# Substitutions in a minibinder against a YwqK family antitoxin

The target is a bacterial toxin-antitoxin system antitoxin of the YwqK family.

Target sequence: MKINSLNKMYKIFIYLILFSLISCQNSVNVNDIKNIDNIAYHNNKVFTGIAVDTDQNENIRVKVSYKGGVKILTELFYPSGNIQSEWKYGTSQISVRRFYKSGKIESEETFDKKLVRNGQSKSYYKNGQLKRLWSFKNGVRDGLQKNYYGDGTLSDETETKDGIQNGFMRIYSRDGKLEKEVYYKNGIQVSI

Starting binder: MKIAAKFLLKLAKKKGLQRNYEKEQLDIFKAVVQMLAFEYADENYEEDEDDDGYSEPLQELYYVIENNRYEELYEEVIKELK

Structure prediction before any mutation:
């Protein structure tokens, strides 16, 4: 093996060690981030990177990711290090996912930039099957609201407008038979 | 609100986590509030228990979560830290 090849391997090894040490000791604490007009700064420079908060046992419980001072992701963790929730920041909305301790998805929700529910809300059973599929507008239920049994079959569905039942409501048996159907107008049951 | 804020501060202190964020970080505050409340409920109550079986401080915190009253909670937390 040529001496030049050994020097390259040594340098690569040193870079890996240095990157590891930098990663372990170069974490930015969320307390050290300063926000000015919704732009994050660290040491008076626009921040790109990850800021963390740790518990008393040094477990990372919160990670906040920034690109060009703009928050793009917030992650919360169980003490085990498993993901508990994930907040993705889009142009017009915030998408939030929560996870069971098993790592399976528990819920998915959509908020506007003012943290008001707007869009779909889904929750799941521990077996991974859909439990709820709800729609929100300006913080209230609006549109078709569906609930499911644990085996994945539709349990009921309800039309809503501005947080009030308006349209049909249908209830199903576990074998899929329609057991009840009623119609609501502005929250009041009307003719069958 | 005062009950919810004091309880949140107790939970965060017990975990050694940051208890206050900048107002511009209300979303992170909201995320941490949910994490602490849900973790406390999981540690202290049965998986299928309704929220009306929770202690009063936890019920108050759940009310904030369910009604999206995080800005009011945030302001009360800052007041309590003074």
């Amino acid at each position: 093996m040529k001496i030049n090849s050994l020097n390259k391997m040594y340098k690569i090894f040193i870079y890996l060690i240095l990157f590891s040490l930098i990663s372990c000791q170069n974490s930015v604490n969320v307390n050290d981030i300063k926000n000015i007009d919704n732009i994050a700064y660290h040491n008076n420079k626009v921040f790109t990177g990850i800021a963390v908060d740790t518990d008393q046992n040094e477990n990372i419980r919160v990670k906040v990711s920034y690109k060009g001072g703009v928050k793009i992701l917030t992650e919360l963790f169980y003490p085990s290090g498993n993901i508990q929730s994930e907040w993705k920041y889009g142009t017009s909305q915030i998408s939030v996912r929560r996870f069971y301790k098993s790592g399976k998805i528990e819920s998915e929700e959509t908020f506007d930039k003012k943290l008001v529910r707007n869009g779909q809300s889904k929750s799941y059973y521990k077996n991974g099957q859909l439990k709820r599929l709800w729609s929100f507008k300006n913080g209230v239920r609006d549109g078709l609201q569906k609930n499911y049994y644990g085996d994945g079959t539709l349990s009921d569905e309800t039309e809503t407008k501005d947080g009030i039942q308006n349209g049909f409501m249908r209830i199903y048996s576990r074998d899929g038979k329609l057991e009840k159907e009623v119609y609501y107008k502005n929250g009041i049951q009307v003719s069958i | 609100m005062k009950i919810a804020a004091k309880f949140l501060l107790k939970l965060a202190k017990k975990k050694g986590l940051q208890r206050n964020y900048e107002k511009e970080q209300l979303d992170i505050f909201k995320a941490v509030v949910q994490m602490l409340a849900f973790e406390y409920a999981d540690e202290n109550y049965e998986e299928d228990e309704d929220d009306d079986g929770y202690s009063e401080p936890l019920q108050e915190l759940y009310y904030v979560i369910e009604n999206n009253r995080y800005e009011e909670l945030y302001e009360e937390v800052i007041k309590e830290l003074k």

Every structure and effect described here comes from a computer prediction of the interface, not from measurement.

## Step 1: Lys13 to Arg and Ala31 to Leu

The starting binder is the first reference. Its Lys13, in helix 1, has no steady target contact, while Ala31, in helix 2, rests against the target's Leu76 and Trp87.

Predicted binding is reduced, so neither substitution is kept. Leu31 touches the same two residues, but binder positions 25 to 27 lose contacts with the target's Lys71 and Leu115. The bulkier leucine may nudge the helix away, though its effect cannot be separated from that of Arg13.

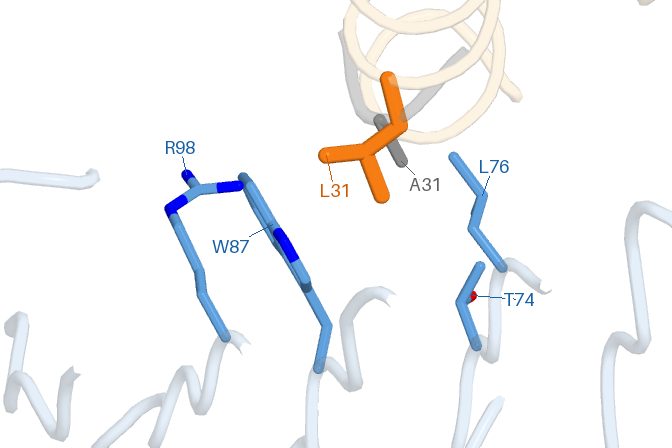
Ala31 to Leu near Leu76 and Trp87, with the old side chain gray, the new one orange and target residues blue. Here and below, any dashes link polar atoms that lie close in one sampled model; the discussion ignores those that don't recur across predictions.

## Step 2: Glu22 to Ile and Glu39 to Leu

The binder's Glu22, in a loop, hydrogen-bonds to the target's Asn35. Glu39, in helix 2, forms a salt bridge with the target's Arg61.

The modelled interface deteriorates sharply, and the reference stands. The variant has no reliable predicted placement. Hydrophobic side chains cannot replace either polar interaction, which is a likely cause, but either loss could dominate.

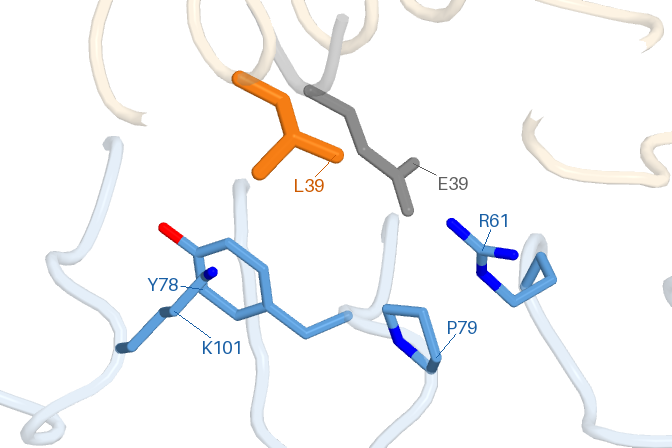
Glu39 to Leu, with the target's Arg61, Tyr78, Pro79 and Lys101.

## Step 3: Gln18 to Asn and Met35 to Leu

Loop residue Gln18 hydrogen-bonds to the target's Asn31 and, through its backbone, Asp53. Met35, in helix 2, lies against the target's Arg61, Leu76 and Gln84.

Predicted binding is essentially unchanged, and the pair is set aside. Asn18 loses steady contact, and Leu35 touches only Leu76 and Gln84. The binder's Arg19 now engages Asn31 and forms a salt bridge with Asp53, which may compensate.

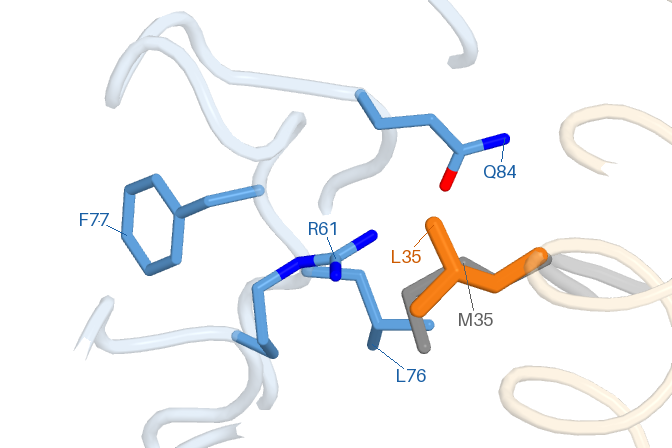
Met35 to Leu, with the target's Arg61, Leu76, Phe77 and Gln84.

## Step 4: Gln25 to Asp

Gln25, in the loop just before helix 2, touches the target's Asn35 and hydrogen-bonds to its Tyr66 and Lys71.

The modelled interface improves, making this the new reference. Asp25 forms a salt bridge with Lys71, so a negative charge probably suits this spot better than a neutral amide. The binder's loop also rearranges its contacts, with Arg19 gaining a salt bridge to the target's Asp53.

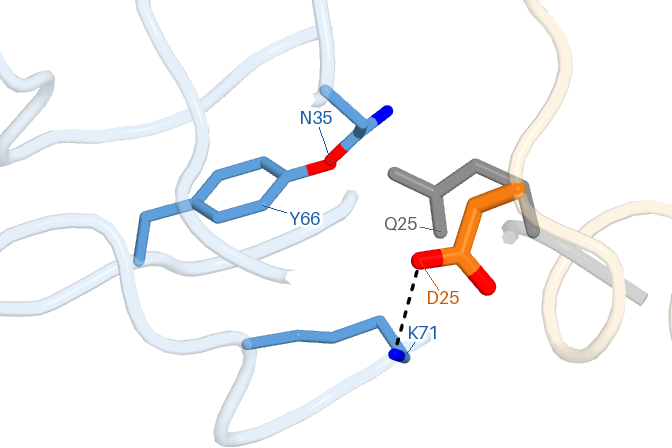
Gln25 to Asp, with the target's Asn35, Tyr66 and Lys71.

## Step 5: Gly16 to Ser and Ala31 to Val

The backbone of loop residue Gly16 hydrogen-bonds to the target's Gln56, and Ala31 sits against the target's Trp87.

Predicted binding is greatly reduced, and both substitutions are dropped. There is no dependable pose to inspect. Both variants that enlarge Ala31 fare worse, hinting at limited room, and valine also favors helices less than alanine does. Neither variant isolates that position, however.

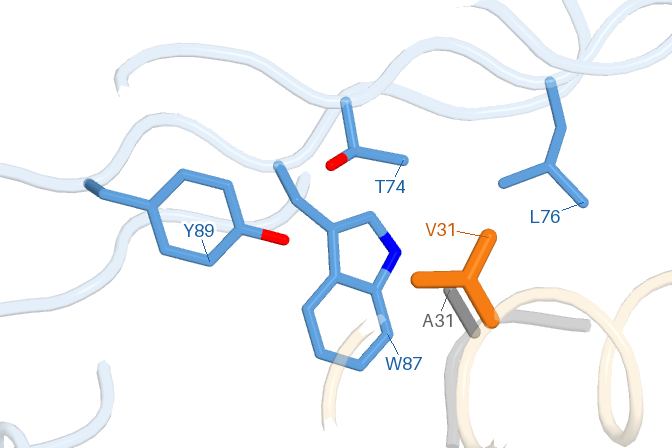
Ala31 to Val, with the target's Thr74, Leu76, Trp87 and Tyr89.

## Step 6: Asn68 to Lys

Asn68, in a later binder loop, hydrogen-bonds to the backbone of the target's Lys114.

The modelled interface deteriorates, so asparagine stays. Lys68 touches the target's Leu115 but gives up the hydrogen bond and lies close to the target's Arg117. The lost bond and repulsion between positive charges plausibly both contribute.

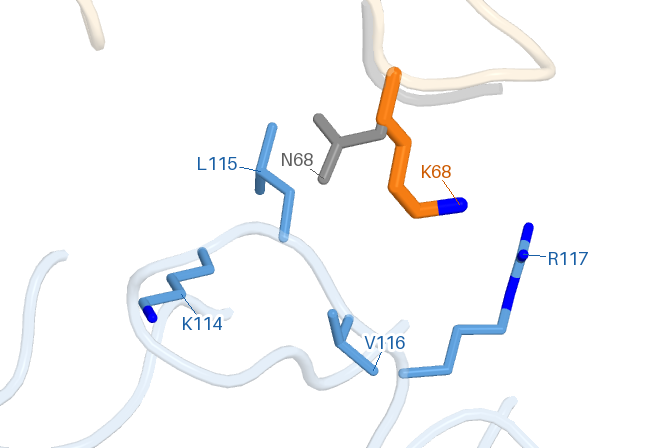
Asn68 to Lys, with the target's Lys114, Leu115, Val116 and Arg117.

## Step 7: Asp25 to Ala and Asp27 to Gly

Both binder aspartates form salt bridges with the target's Lys71. Asp27, near the start of helix 2, also leans on the target's Tyr89.

A large reduction in predicted binding leaves the reference in place. The variant cannot be positioned with confidence. Removing both acidic partners of Lys71 is a likely reason, and glycine may also loosen the helix.

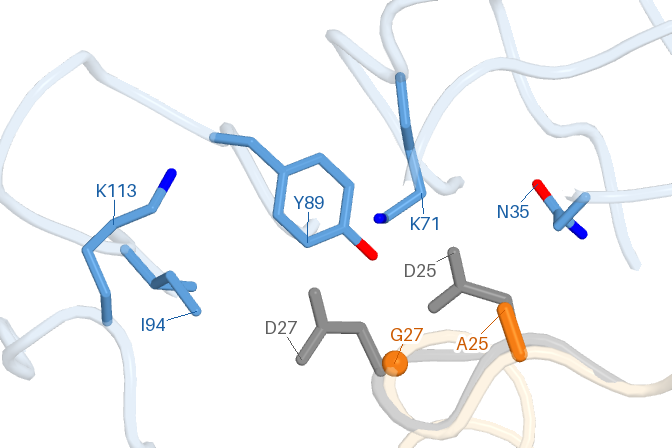
Asp25 to Ala and Asp27 to Gly, overlaid on the reference pose near the target's Asn35, Lys71 and Tyr89.

## Step 8: Ile28 to Val

Ile28, in helix 2, nestles against the target's Val64 and Lys71.

Predicted binding stays about the same, and the reference keeps isoleucine. Valine reaches both residues, suggesting that the extra carbon is dispensable, although the binder's Met35 loses touch with the target's Gln84.

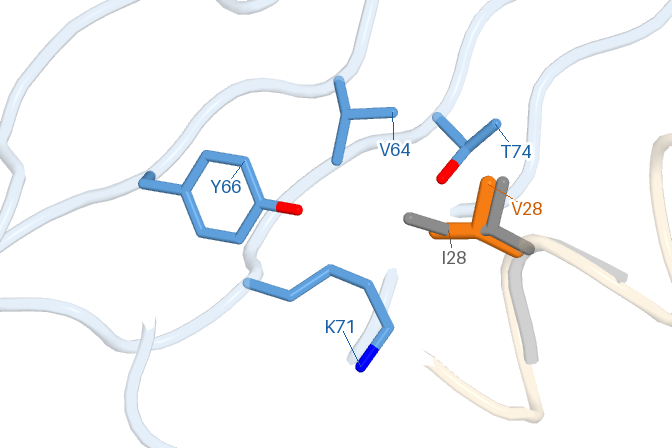
Ile28 to Val, with the target's Val64, Tyr66, Lys71 and Thr74.

## Step 9: Arg19 to Thr and Glu60 to Ala

Loop residue Arg19 has a salt bridge with the target's Asp53. Glu60, in helix 3, makes no lasting target contact.

Predicted binding is improved, and both substitutions enter the reference. Neither new residue touches the target steadily. Nearby, the binder's Leu17 settles against the target's Asp53 and Thr54, while the loop loses backbone hydrogen bonds to the target's Asn31. A better-seated loop is possible, but the contacts offer no clear explanation.

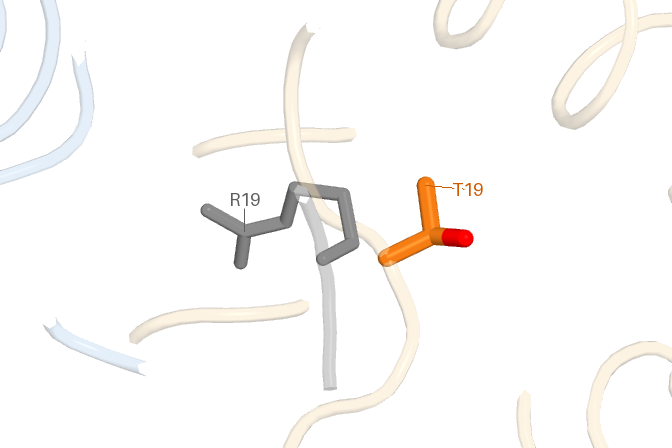
Arg19 to Thr, with the earlier binder overlaid on the variant's pose and no target residue close enough to draw.

## Step 10: Ile28 to Val and Lys30 to Ala

Both positions lie in helix 2, where Ile28 meets the target's Val64 and Lys71, and Lys30 lies against the target's Trp87.

The modelled interface improves, and the pair is carried forward. Val28 adds the target's Thr74 to its contacts, while Ala30 only grazes Trp87. The binder's Gln34 now meets Trp87, and Asn68 hydrogen-bonds to the target backbone at Lys114 and Leu115. Since valine alone is neutral in step 8, trimming Lys30 may be what allows a closer fit, though that comparison uses a different reference.

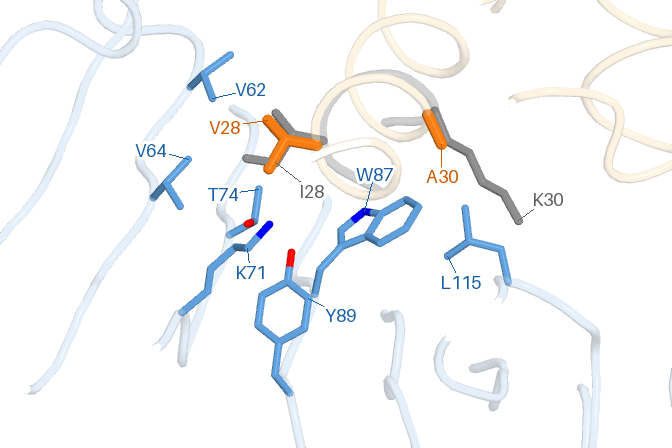
Ile28 to Val and Lys30 to Ala, with target residues including Val64, Thr74, Trp87 and Leu115.

## Step 11: Gln34 to Glu

Gln34, in helix 2, rests on the target's Trp87.

With predicted binding about unchanged, glutamine remains. Glu34 preserves that contact and adds a salt bridge to the target's Arg98, but the binder's Asn68 loses its bond to the target's Lys114. The gain and loss may cancel.

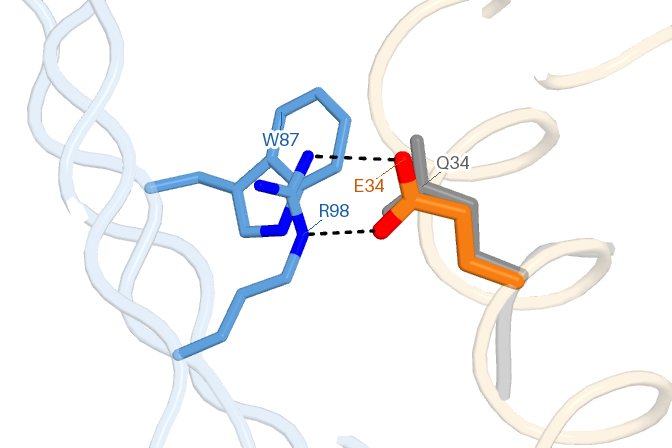
Gln34 to Glu, with the target's Trp87 and Arg98.

## Step 12: Glu22 to Leu and Asp27 to Met

In the loop, Glu22 touches the target's Lys34 and hydrogen-bonds to its Asn35. In helix 2, Asp27 pairs with the target's Lys71 and hydrogen-bonds to its Tyr89.

The modelled interface deteriorates severely, and the variant is discarded. The binder shifts, Leu22 has no steady contact, and Met27 lies against the target's Tyr89, Ile94 and Leu115. This hydrophobic contact apparently cannot replace the lost polar interactions.

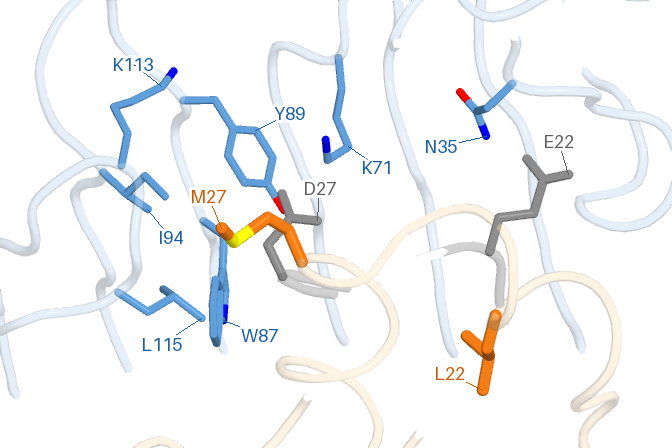
Glu22 to Leu and Asp27 to Met, with target residues including Asn35, Lys71, Tyr89 and Ile94.

## Step 13: Glu47 to Gln

Glu47, in the loop after helix 2, forms a salt bridge with the target's Lys126.

Predicted binding is effectively unchanged, and the reference holds. Gln47 only brushes Lys126, so this salt bridge seems to contribute little.

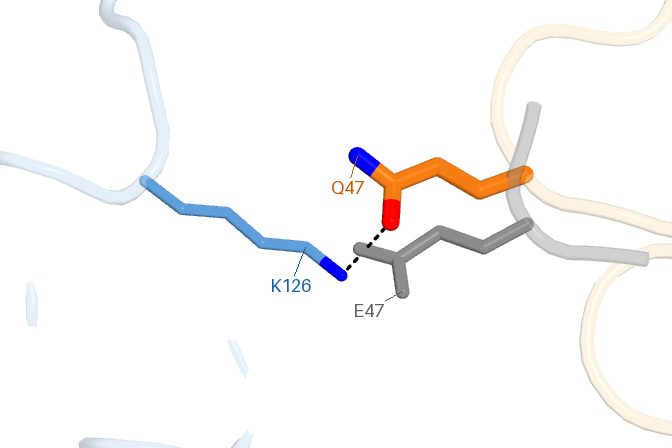
Glu47 to Gln, with the target's Lys126.

## Step 14: Gly16 to Leu and Leu17 to Ser

In the loop after helix 1, Gly16 skims the target from Asp53 to Gln56, and Leu17 presses against the target's Asp55 and Arg61.

The pair reduces predicted binding and is not kept. Neither new residue holds a steady contact, and the binder's Lys15 trades its backbone bond with the target's Gln56 for a salt bridge to Asp53. Losing Leu17 may unseat the loop, though replacing the flexible glycine could also matter.

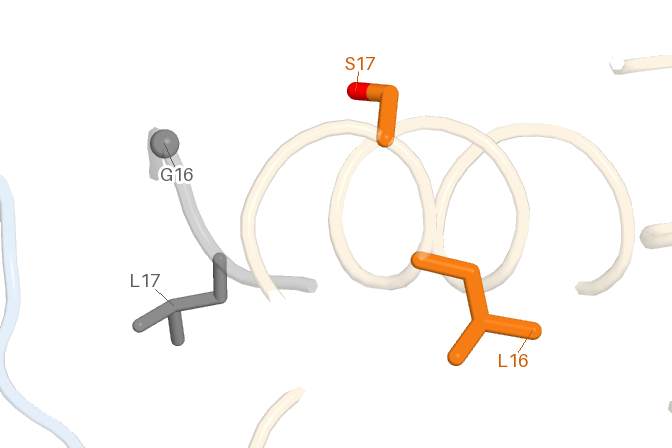
Gly16 to Leu and Leu17 to Ser, with the earlier binder overlaid on the variant's pose and no target residue close enough to draw.

## Step 15: Leu17 to Trp and Leu26 to Val

Loop residue Leu17 contacts the target's Asp55 and Arg61, while Leu26, at the start of helix 2, just reaches the target's Leu115.

Predicted binding is strongly reduced, so both leucines stay. Val26 remains marginal. Trp17 adds contacts with the target's Asp53 and Val62, but the binder's Gln18 loses interactions with the target's Val30, Asn31 and Asp53. The large ring may displace its neighbor, and valine may weaken the helix.

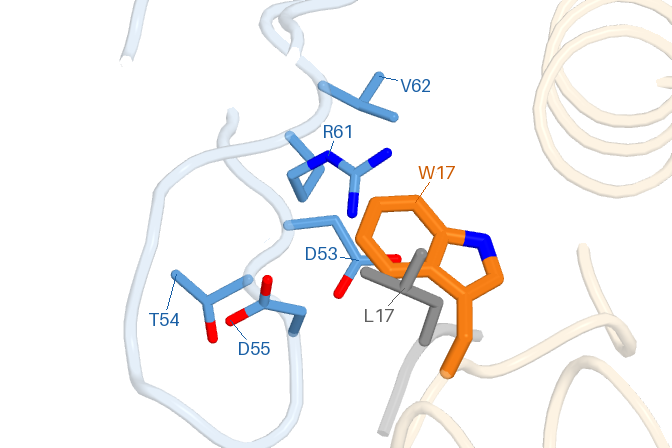
Leu17 to Trp, with target residues including Asp53, Asp55, Arg61 and Val62.

## Step 16: Gly16 to Arg

Loop residue Gly16 makes only glancing contact with target residues Asp53 to Gln56.

The modelled interface is about as good as before, and glycine is retained. Arg16 lies against Gln56. The position evidently tolerates a large side chain, which suggests that the partner substitutions matter more in steps 5 and 14.

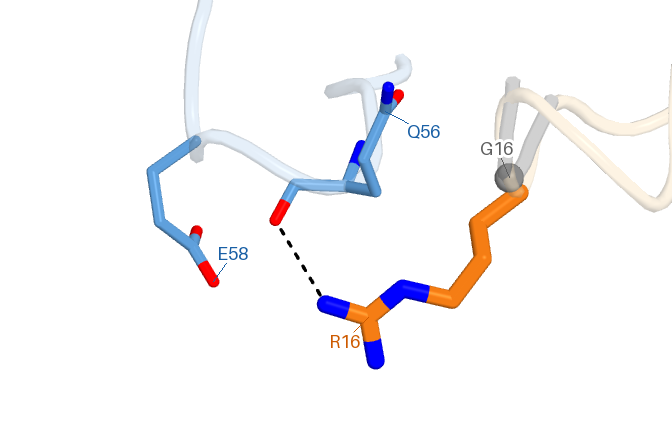
Gly16 to Arg, with the target's Gln56 and Glu58.

## Step 17: Glu22 to Asn and Glu47 to Asp

These binder loop residues meet separate parts of the target, Glu22 at Lys34 and Asn35, and Glu47 at Lys126.

Predicted binding is largely unchanged, and neither substitution is adopted. Asp47 keeps the salt bridge, and Asn22 hydrogen-bonds to the backbone of the target's Ile33. Position 22 may need hydrogen bonding more than charge.

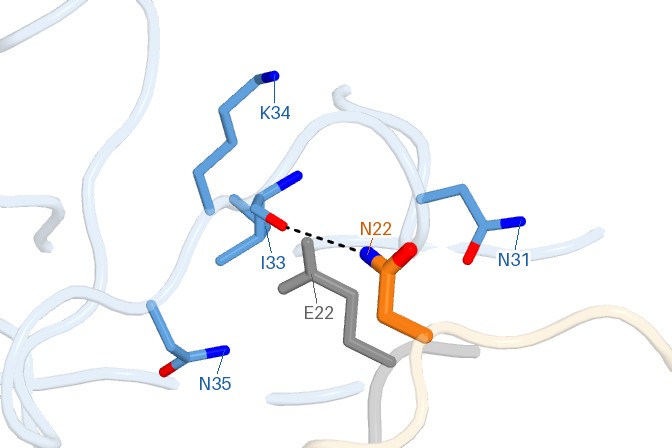
Glu22 to Asn, with the target's Asn31, Ile33, Lys34 and Asn35.

## Step 18: Asp25 to Gly

Loop residue Asp25 hydrogen-bonds to the target's Asn35 and forms a salt bridge with its Lys71.

The modelled interface deteriorates, so aspartate stays. Gly25 scarcely reaches Lys71, and the binder's Glu22 loses a hydrogen bond to Asn35. Together with steps 4 and 7, this points to the value of an acid here, although added flexibility may also contribute.

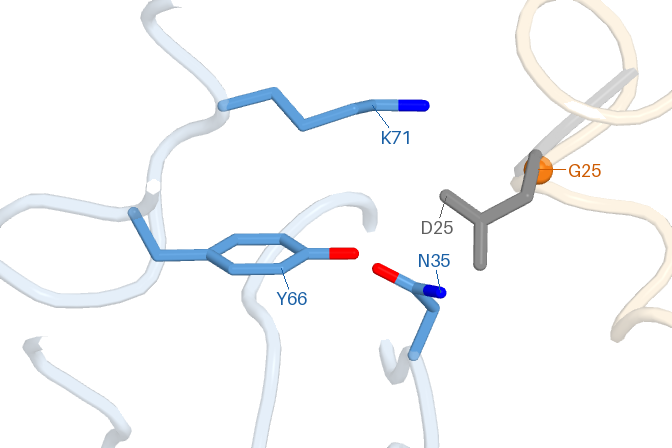
Asp25 to Gly, with the target's Asn35, Tyr66 and Lys71.

## What this target wants from a binder

The best design is the reference from step 10, carrying Arg19 to Thr, Gln25 to Asp, Ile28 to Val, Lys30 to Ala and Glu60 to Ala. Its predicted binding is greatly improved over the start, and its interface is modelled with confidence.

Final binder: MKIAAKFLLKLAKKKGLQTNYEKEDLDVFAAVVQMLAFEYADENYEEDEDDDGYSEPLQALYYVIENNRYEELYEEVIKELK

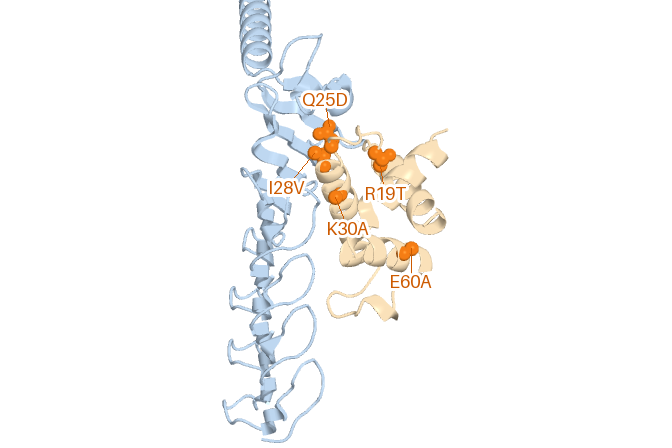
The whole final complex, with the target pale blue, the binder pale orange and side chains that differ from the start as orange spheres.

The predictions favor acidic side chains at binder positions 25 and 27, facing the target's Lys71, with the clearest evidence for Asp25. Along helix 2, they favor modest hydrophobic residues against the target's strands: valine or isoleucine at 28 near Val64, alanine at 31 against Leu76 and Trp87, and methionine or perhaps leucine at 35. Alanine at 30 does well alongside Val28.

In the binder's loops, the predictions favor leucine at 17, a hydrogen-bonding side chain at 22 and asparagine at 68. The binder's Glu39, Asp42 and Glu47 pair with the target's Arg61, Lys101 and Lys126 respectively, though the first two are never tested alone and the charge at 47 appears optional.

The modelled results argue against lysine at binder position 68 and against stripping the acids that face the target's Lys71. Less certainly, because the evidence comes from paired substitutions, they disfavor a larger residue at 31, serine or tryptophan at 17, and hydrophobic replacements at 22, 27 or 39.